Designing a minibinder for a Weeksella DUF306 protein

An arginine sits just past the end of a strand in the target, the DUF306 domain-containing protein from Weeksella, and marks one edge of the site where an 81-residue minibinder is modelled to bind. All structures and outcomes here are computed rather than measured, with each effect judged by comparing how predicted interfaces rate.

Target sequence: MMKIKNLFYTSFLSGLFGLSSCTTTAPSTQNEASSTTNLSLFGTWTLSELPKVDLKKSFPAKTPSLTFEPITKKFTGNSGCNNMFGGFSTSQNGLEFTGVGMTRMFCEGVDENAFTSALDNVKTYSIKNETLILYNADKKEVMRLKKSR

Starting binder: MKEKELKFKYKGKIIGIVYYNKDKPAEIVLKGFSKETAESMVKAAGFKVLKIEKLEDGSYLVIIRPLEDDLPPHIEFEMLR

Co-folded model of the target and the binder:
Amino acid sequence: MMKIKNLFYTSFLSGLFGLSSCTTTAPSTQNEASSTTNLSLFGTWTLSELPKVDLKKSFPAKTPSLTFEPITKKFTGNSGCNNMFGGFSTSQNGLEFTGVGMTRMFCEGVDENAFTSALDNVKTYSIKNETLILYNADKKEVMRLKKSR
Amino acid sequence: MKEKELKFKYKGKIIGIVYYNKDKPAEIVLKGFSKETAESMVKAAGFKVLKIEKLEDGSYLVIIRPLEDDLPPHIEFEMLR
Repeated sequence: MMKIKNLFYTSFLSGLFGLSSCTTTAPSTQNEASSTTNLSLFGTWTLSELPKVDLKKSFPAKTPSLTFEPITKKFTGNSGCNNMFGGFSTSQNGLEFTGVGMTRMFCEGVDENAFTSALDNVKTYSIKNETLILYNADKKEVMRLKKSR
Repeated sequence: MKEKELKFKYKGKIIGIVYYNKDKPAEIVLKGFSKETAESMVKAAGFKVLKIEKLEDGSYLVIIRPLEDDLPPHIEFEMLR
């Protein structure tokens, strides 16, 4: 399991399922990873918009981020202050965060709740041009994030 | 090598203590959390997981190594939803 921001690493893929016998197919064959929806979430996304929030004022030290691992269905992130972690599930355009935990340190001047409350309302997502857009149950945007790695 | 201490806290209580240095693996037992949550907690606290083993009482023994020389003296966790 990796906790590290994912600068692009070259993954090797094996074109031959039968010979995955060994391991040079390592990280082996991720055939299912290419197929549908989950892979588009892969990677690290940095908050770029939060409605009614001035990001520079609310997050002066570190911009909130989310990193998805679609194969394991785990995410990590940062709230602008604290490290976050948990799971997620997807359907076509559905996105649900589950088992969300975080550290609790104090960062003066960081509006951590603006990010965590928006995240708590997420029900669906879309991705266009390296922008991840998250929506609530009423289909209103609750945040936008840019691919950062 | 001198060991340092990092207390894991949850809901205001100490739920585990890691005694660590960069030269040896350290360990912590976490009770009351899923395997995935226990693993995520130690990573969020600044450790790399080397091994995780379920104990008979359902807790998890996590063998870990610090990623940095200096970690805070304690770290508190909150589970949101």

That arginine is the target's R104. The binder's last strand, residues 75 to 81, runs alongside it and forms backbone hydrogen bonds with target R104, M102 and V100. The binder's first helix lies over target F85 and K74. Each step makes one or two replacements in the working design, the best binder so far, and is compared with it.

Step 1. Problem: Binder L67 lies in a loop and has no lasting contact with the target. What does L67G do? Solution: Predicted affinity is much lower, and the binder can no longer be placed reliably, so L67 stays. The contacts do not explain this, though glycine may loosen the loop leading to the last strand.

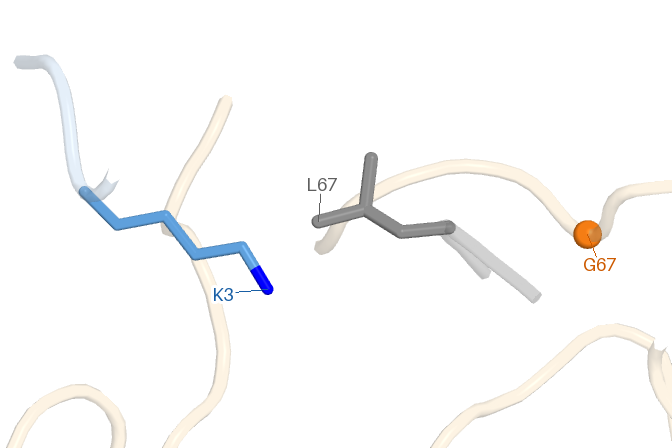
L67G laid onto the earlier pose near target K3, with the old side chain gray, the new residue orange and the target blue. Throughout, dashed lines are the polar contacts of just the one model drawn; the text goes by what most predictions agree on, which may be fewer bonds.

Step 2. Problem: Binder K43, in the first helix, makes no regular target contact, while E76 lies against target R104 and pairs with its backbone. How do K43R and E76L fare together? Solution: The pair is expected to hurt badly and is dropped. No dependable binding position emerges. Losing a negative charge beside the arginine is a plausible cause, but the two replacements cannot be separated.

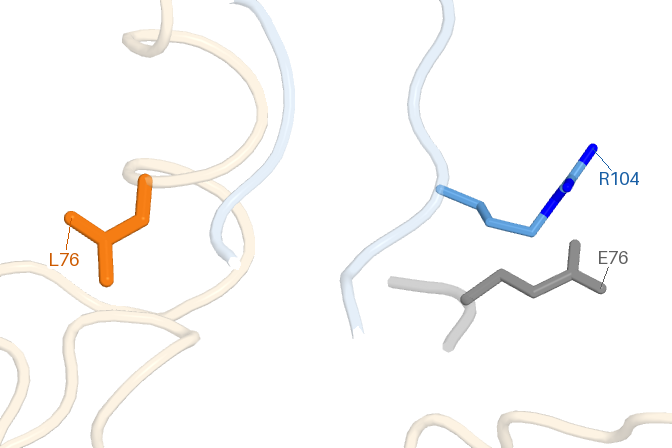
E76L laid onto the earlier pose, beside target R104.

Step 3. Problem: Binder E76 meets target R104, and its strand neighbor F77 rests on target F85 and T103. What happens with E76Q and F77M? Solution: Predicted affinity falls sharply, leaving the arrangement of the complex uncertain and the working design unchanged. Glutamine keeps glutamate's shape without its charge, and methionine stays hydrophobic without a ring. Either loss could matter.

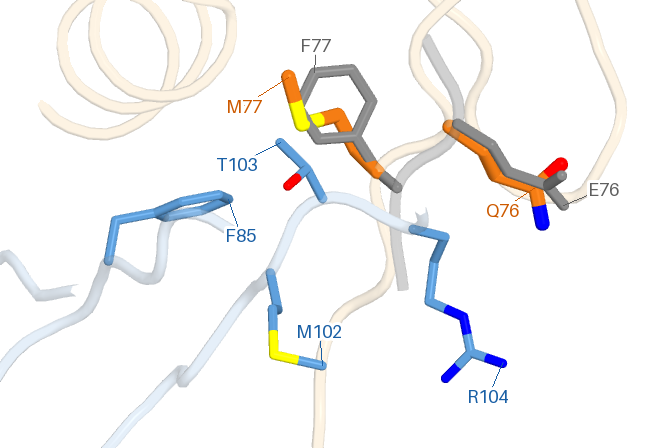
F77M and E76Q with target F85, M102, T103 and R104.

Step 4. Problem: Binder L71 is a loop residue with no consistent target partner, and I75 begins the last strand against target T103. Do L71I and I75T help or hurt? Solution: They are expected to hurt, and neither is kept. The binder's placement becomes unclear. The smaller, more polar threonine may cover T103 less well, although the loop replacement could also contribute.

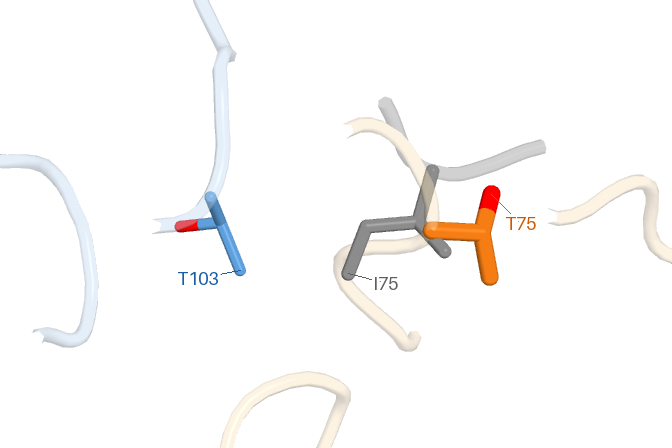
I75T beside target T103.

Step 5. Problem: The binder's terminal residue, R81, touches target D120 and forms a salt bridge with it. What follows from R81F? Solution: Predicted affinity is higher, and F81 joins the working design. It nestles against target V100, L119 and D120, and its backbone hydrogen bonds to G99 and V100. Binder M79 also gains contact with target G99, and binder L80 with target T116. The ring probably suits the hydrophobic patch between the target's strand and helix, extending the strand pairing enough to outweigh the lost salt bridge.

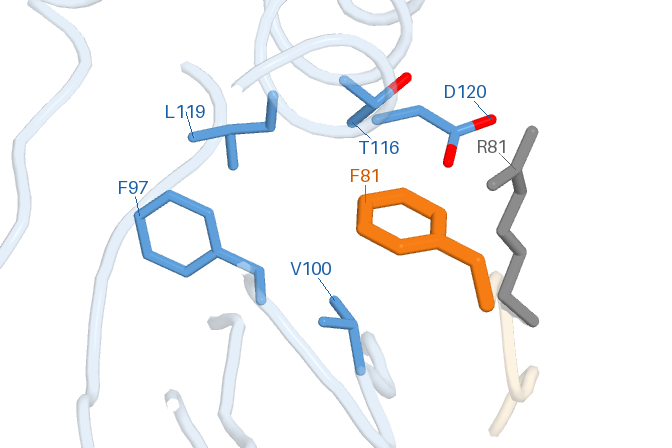
R81F among target F97, V100, T116, L119 and D120.

Step 6. Problem: Binder E78 pairs with the backbone of target M102 and forms a salt bridge with target R104. How does E78Y compare? Solution: Tyrosine gives lower predicted affinity and is set aside. It keeps the backbone bond and leans on M102 and R104, while binder M79 and F81 pick up target V100 and F97, respectively. These gains apparently do not repay the cost of trading the charge for a bulky, rigid ring.

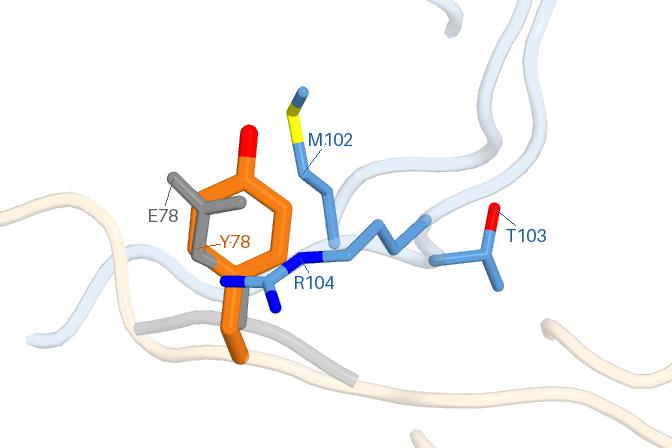
E78Y with target M102, T103 and R104.

Step 7. Problem: Binder E39, in the first helix, forms a salt bridge with target K74, and L80, in the last strand, touches target V100, M102 and T116. What is the effect of E39R with L80N? Solution: Predicted affinity goes down, so both are discarded. R39 finds no stable partner, and N80 retains only its backbone bond to V100. Nearby contacts rearrange, with binder E76 and M79 losing some and F81 gaining others. Repulsion from K74 and lost hydrophobic packing are both reasonable explanations.

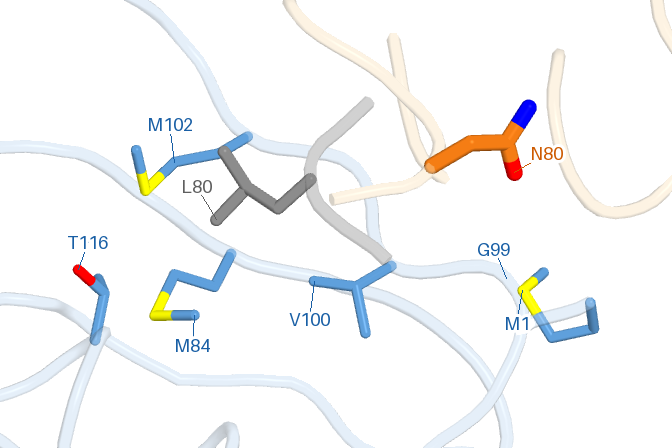
L80N with target residues including M84, V100, M102 and T116.

Step 8. Problem: Binder A44, in the first helix, touches target F85 and makes a backbone hydrogen bond to target N83, while E78 still has its salt bridge to target R104. What do A44V and E78M do? Solution: Together they are expected to help, and both enter the working design. V44 sits against N83 and F85 without the hydrogen bond. M78 keeps its backbone pairing and lies along target M102 and R104. Valine may fill space better, and flexible methionine may fit where tyrosine is awkward, but neither can be credited alone.

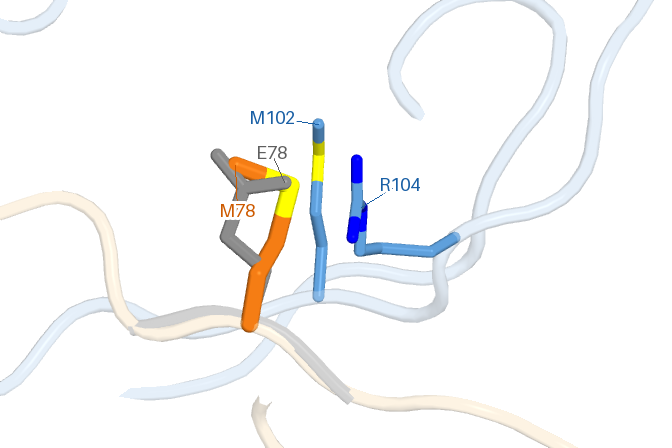
E78M beside target M102 and R104.

Step 9. Problem: Binder V44 now touches target N83 and F85, and F81 meets target V100, L119 and D120. Where do V44W and F81V lead? Solution: They lead to far lower predicted affinity and no trustworthy model of the complex, so V44 and F81 remain. Tryptophan may crowd the helix away from the target, valine may underfill the terminal patch, or both.

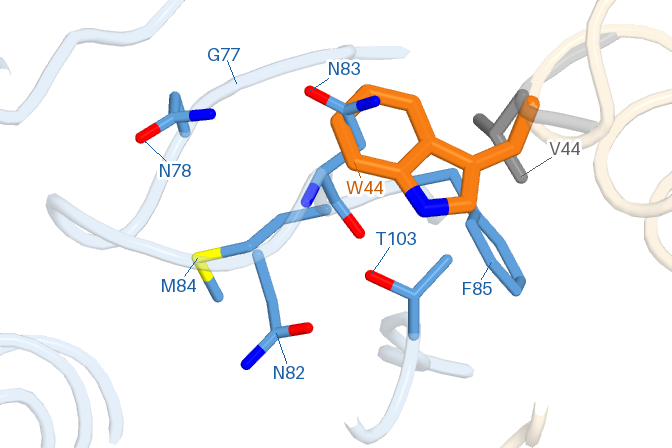
V44W laid onto the earlier pose, with target residues including N83, M84, F85 and T103.

Step 10. Problem: Binder I75 touches target T103, and in the working design E76 now has a salt bridge to target R104 alongside its backbone bond. What comes of I75S and E76Y? Solution: A large loss of affinity is predicted, and the pair is rejected. The binder has no well-defined position. Both the nonpolar contact and the charge pair are removed, which may free this end of the strand.

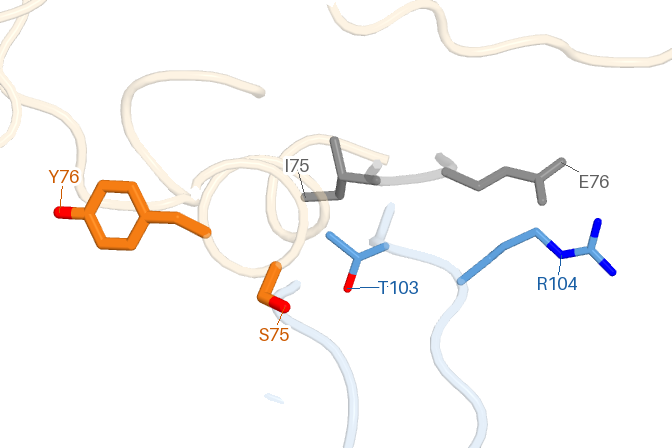
E76Y and I75S laid onto the earlier pose, with target T103 and R104.

Step 11. Problem: Binder E76 faces target R104, and this time it alone changes. What does E76R do? Solution: It is expected to hurt severely, so glutamate stays. With no reliable complex to inspect, the likely reason comes from chemistry: two positive side chains now meet where opposite charges had attracted.

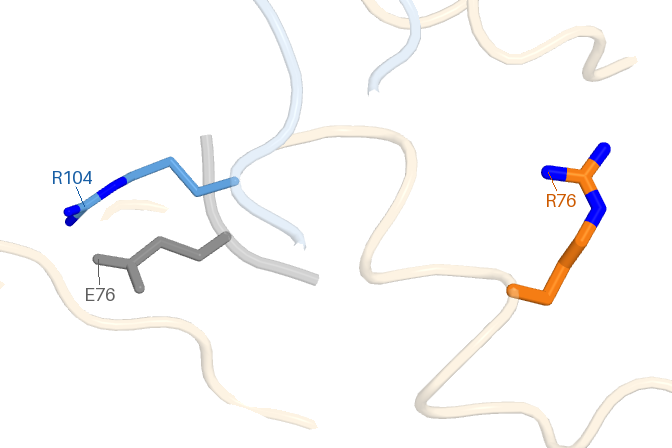
E76R laid onto the earlier pose, next to target R104.

Step 12. Problem: Near opposite ends of the binder's last strand, E76 engages target R104 and F81 covers target V100 and L119. How does the design respond to E76W and F81L? Solution: Predicted affinity drops steeply, and neither is carried forward. The binding geometry is unresolved. Tryptophan cannot form the salt bridge and leucine offers less surface than phenylalanine, so both ends may suffer.

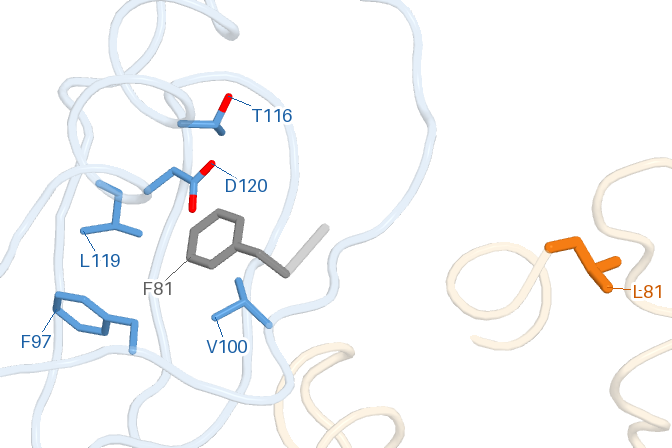
F81L laid onto the earlier pose, among target F97, V100, T116, L119 and D120.

Step 13. Problem: Binder F77 rests on target F85 and T103. What does F77M do by itself? Solution: Predicted affinity is much lower, and F77 is retained. Methionine still reaches T103 but loses F85, which binder M79 now touches instead. This suggests that contact between the two aromatic rings matters, and that F77M could account for much of the result in step 3.

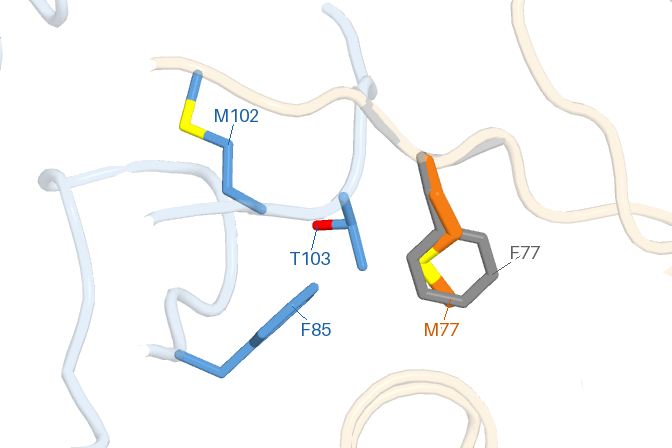
F77M with target F85, M102 and T103.

Step 14. Problem: Binder E76 holds target R104 through a backbone bond, side-chain packing and a salt bridge. What happens when E76D shortens it by one carbon? Solution: This replacement is expected to help, and D76 becomes part of the working design. All three interactions persist, the binder shifts, and its M79 gains contact with target V100. The shorter acid may let the strand settle more favorably, though the contacts alone do not establish why.

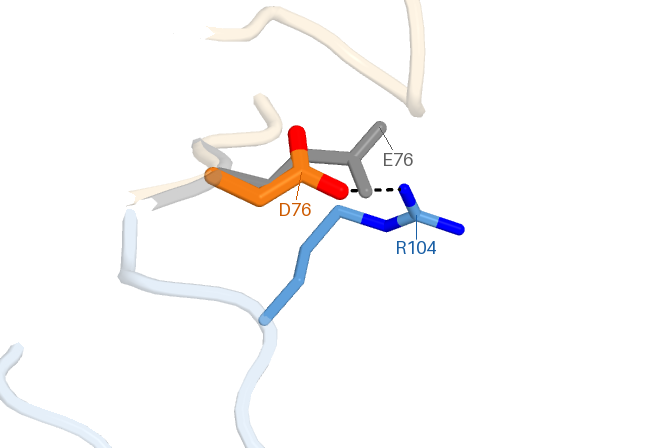
E76D beside target R104.

Step 15. Problem: Binder D76 now carries those interactions with target R104. How does D76Y fare? Solution: Far lower affinity is predicted, with no convincing placement on the target, so D76 stays. Tyrosine appears here without the second replacement of step 10, strengthening the inference that this position needs a negative charge.

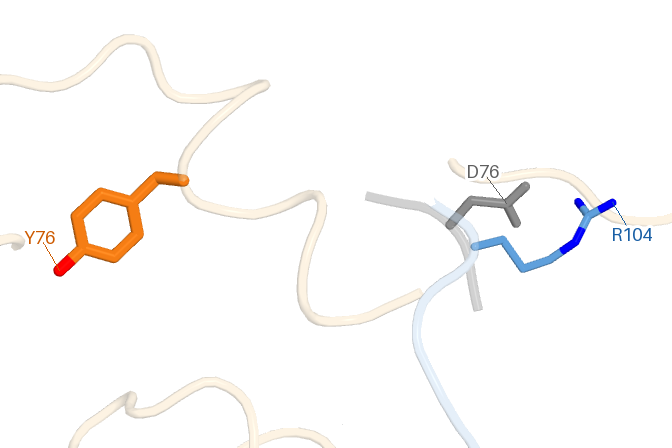
D76Y laid onto the earlier pose, beside target R104.

Step 16. Problem: Binder M79 lies in the last strand against target G99, V100 and G101. What does M79W bring? Solution: It is expected to hurt greatly and is not adopted. Tryptophan keeps those contacts and adds target F85, but the binder moves. Its D76 loses the salt bridge to target R104, and its F77 loses target T103. The large ring probably makes room for itself at the expense of interactions farther along the strand.

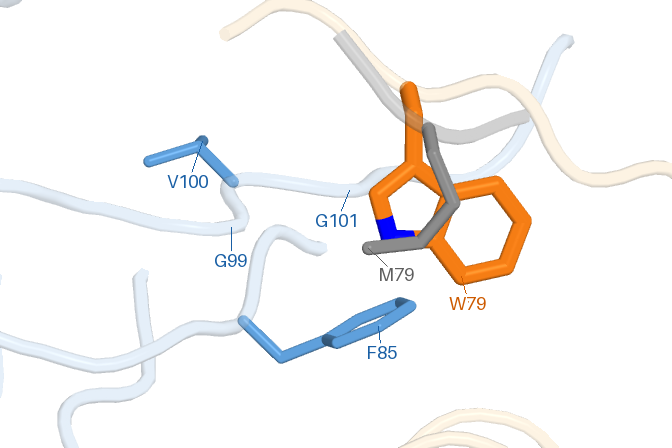
M79W with target F85, G99, V100 and G101, the old binder laid onto the new pose.

The best design overall is the one from step 14, carrying A44V, E76D, E78M and R81F. Its predicted affinity is much higher than that of the starting binder, and its interface is modelled with confidence.

Final binder: MKEKELKFKYKGKIIGIVYYNKDKPAEIVLKGFSKETAESMVKVAGFKVLKIEKLEDGSYLVIIRPLEDDLPPHIDFMMLF

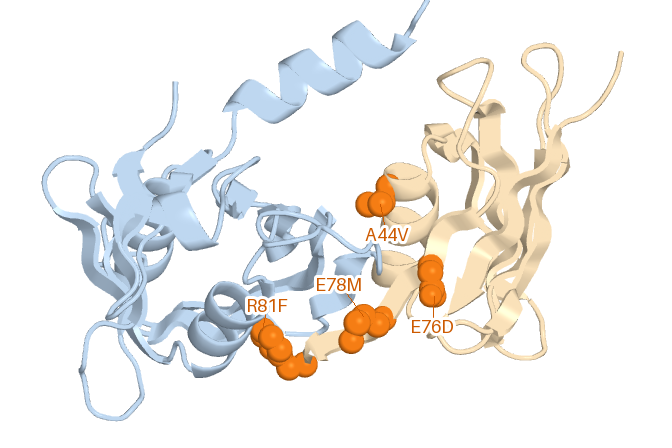
The whole final complex, with the target pale blue, the binder pale orange and side chains that differ from the start as orange spheres.

The predictions favor a binder strand that pairs with the target's backbone from G99 to R104, supported by a helix over target F85 and K74. Along that strand, single replacements give the clearest guidance. Binder position 76 favors an acid facing target R104, with aspartate ahead of glutamate. Position 77 favors phenylalanine against target F85, position 79 prefers methionine to tryptophan, and position 81 prefers phenylalanine to arginine at target V100 and L119.

Paired replacements give weaker support for isoleucine at binder position 75, methionine at 78 and leucine at 80, along with valine at 44 and glutamate at 39 opposite target K74. The predictions argue against neutral or positive side chains at 76, tyrosine at 78, a bulky ring at 79, and glycine at loop position 67, even though the leucine there has no lasting contact with the target.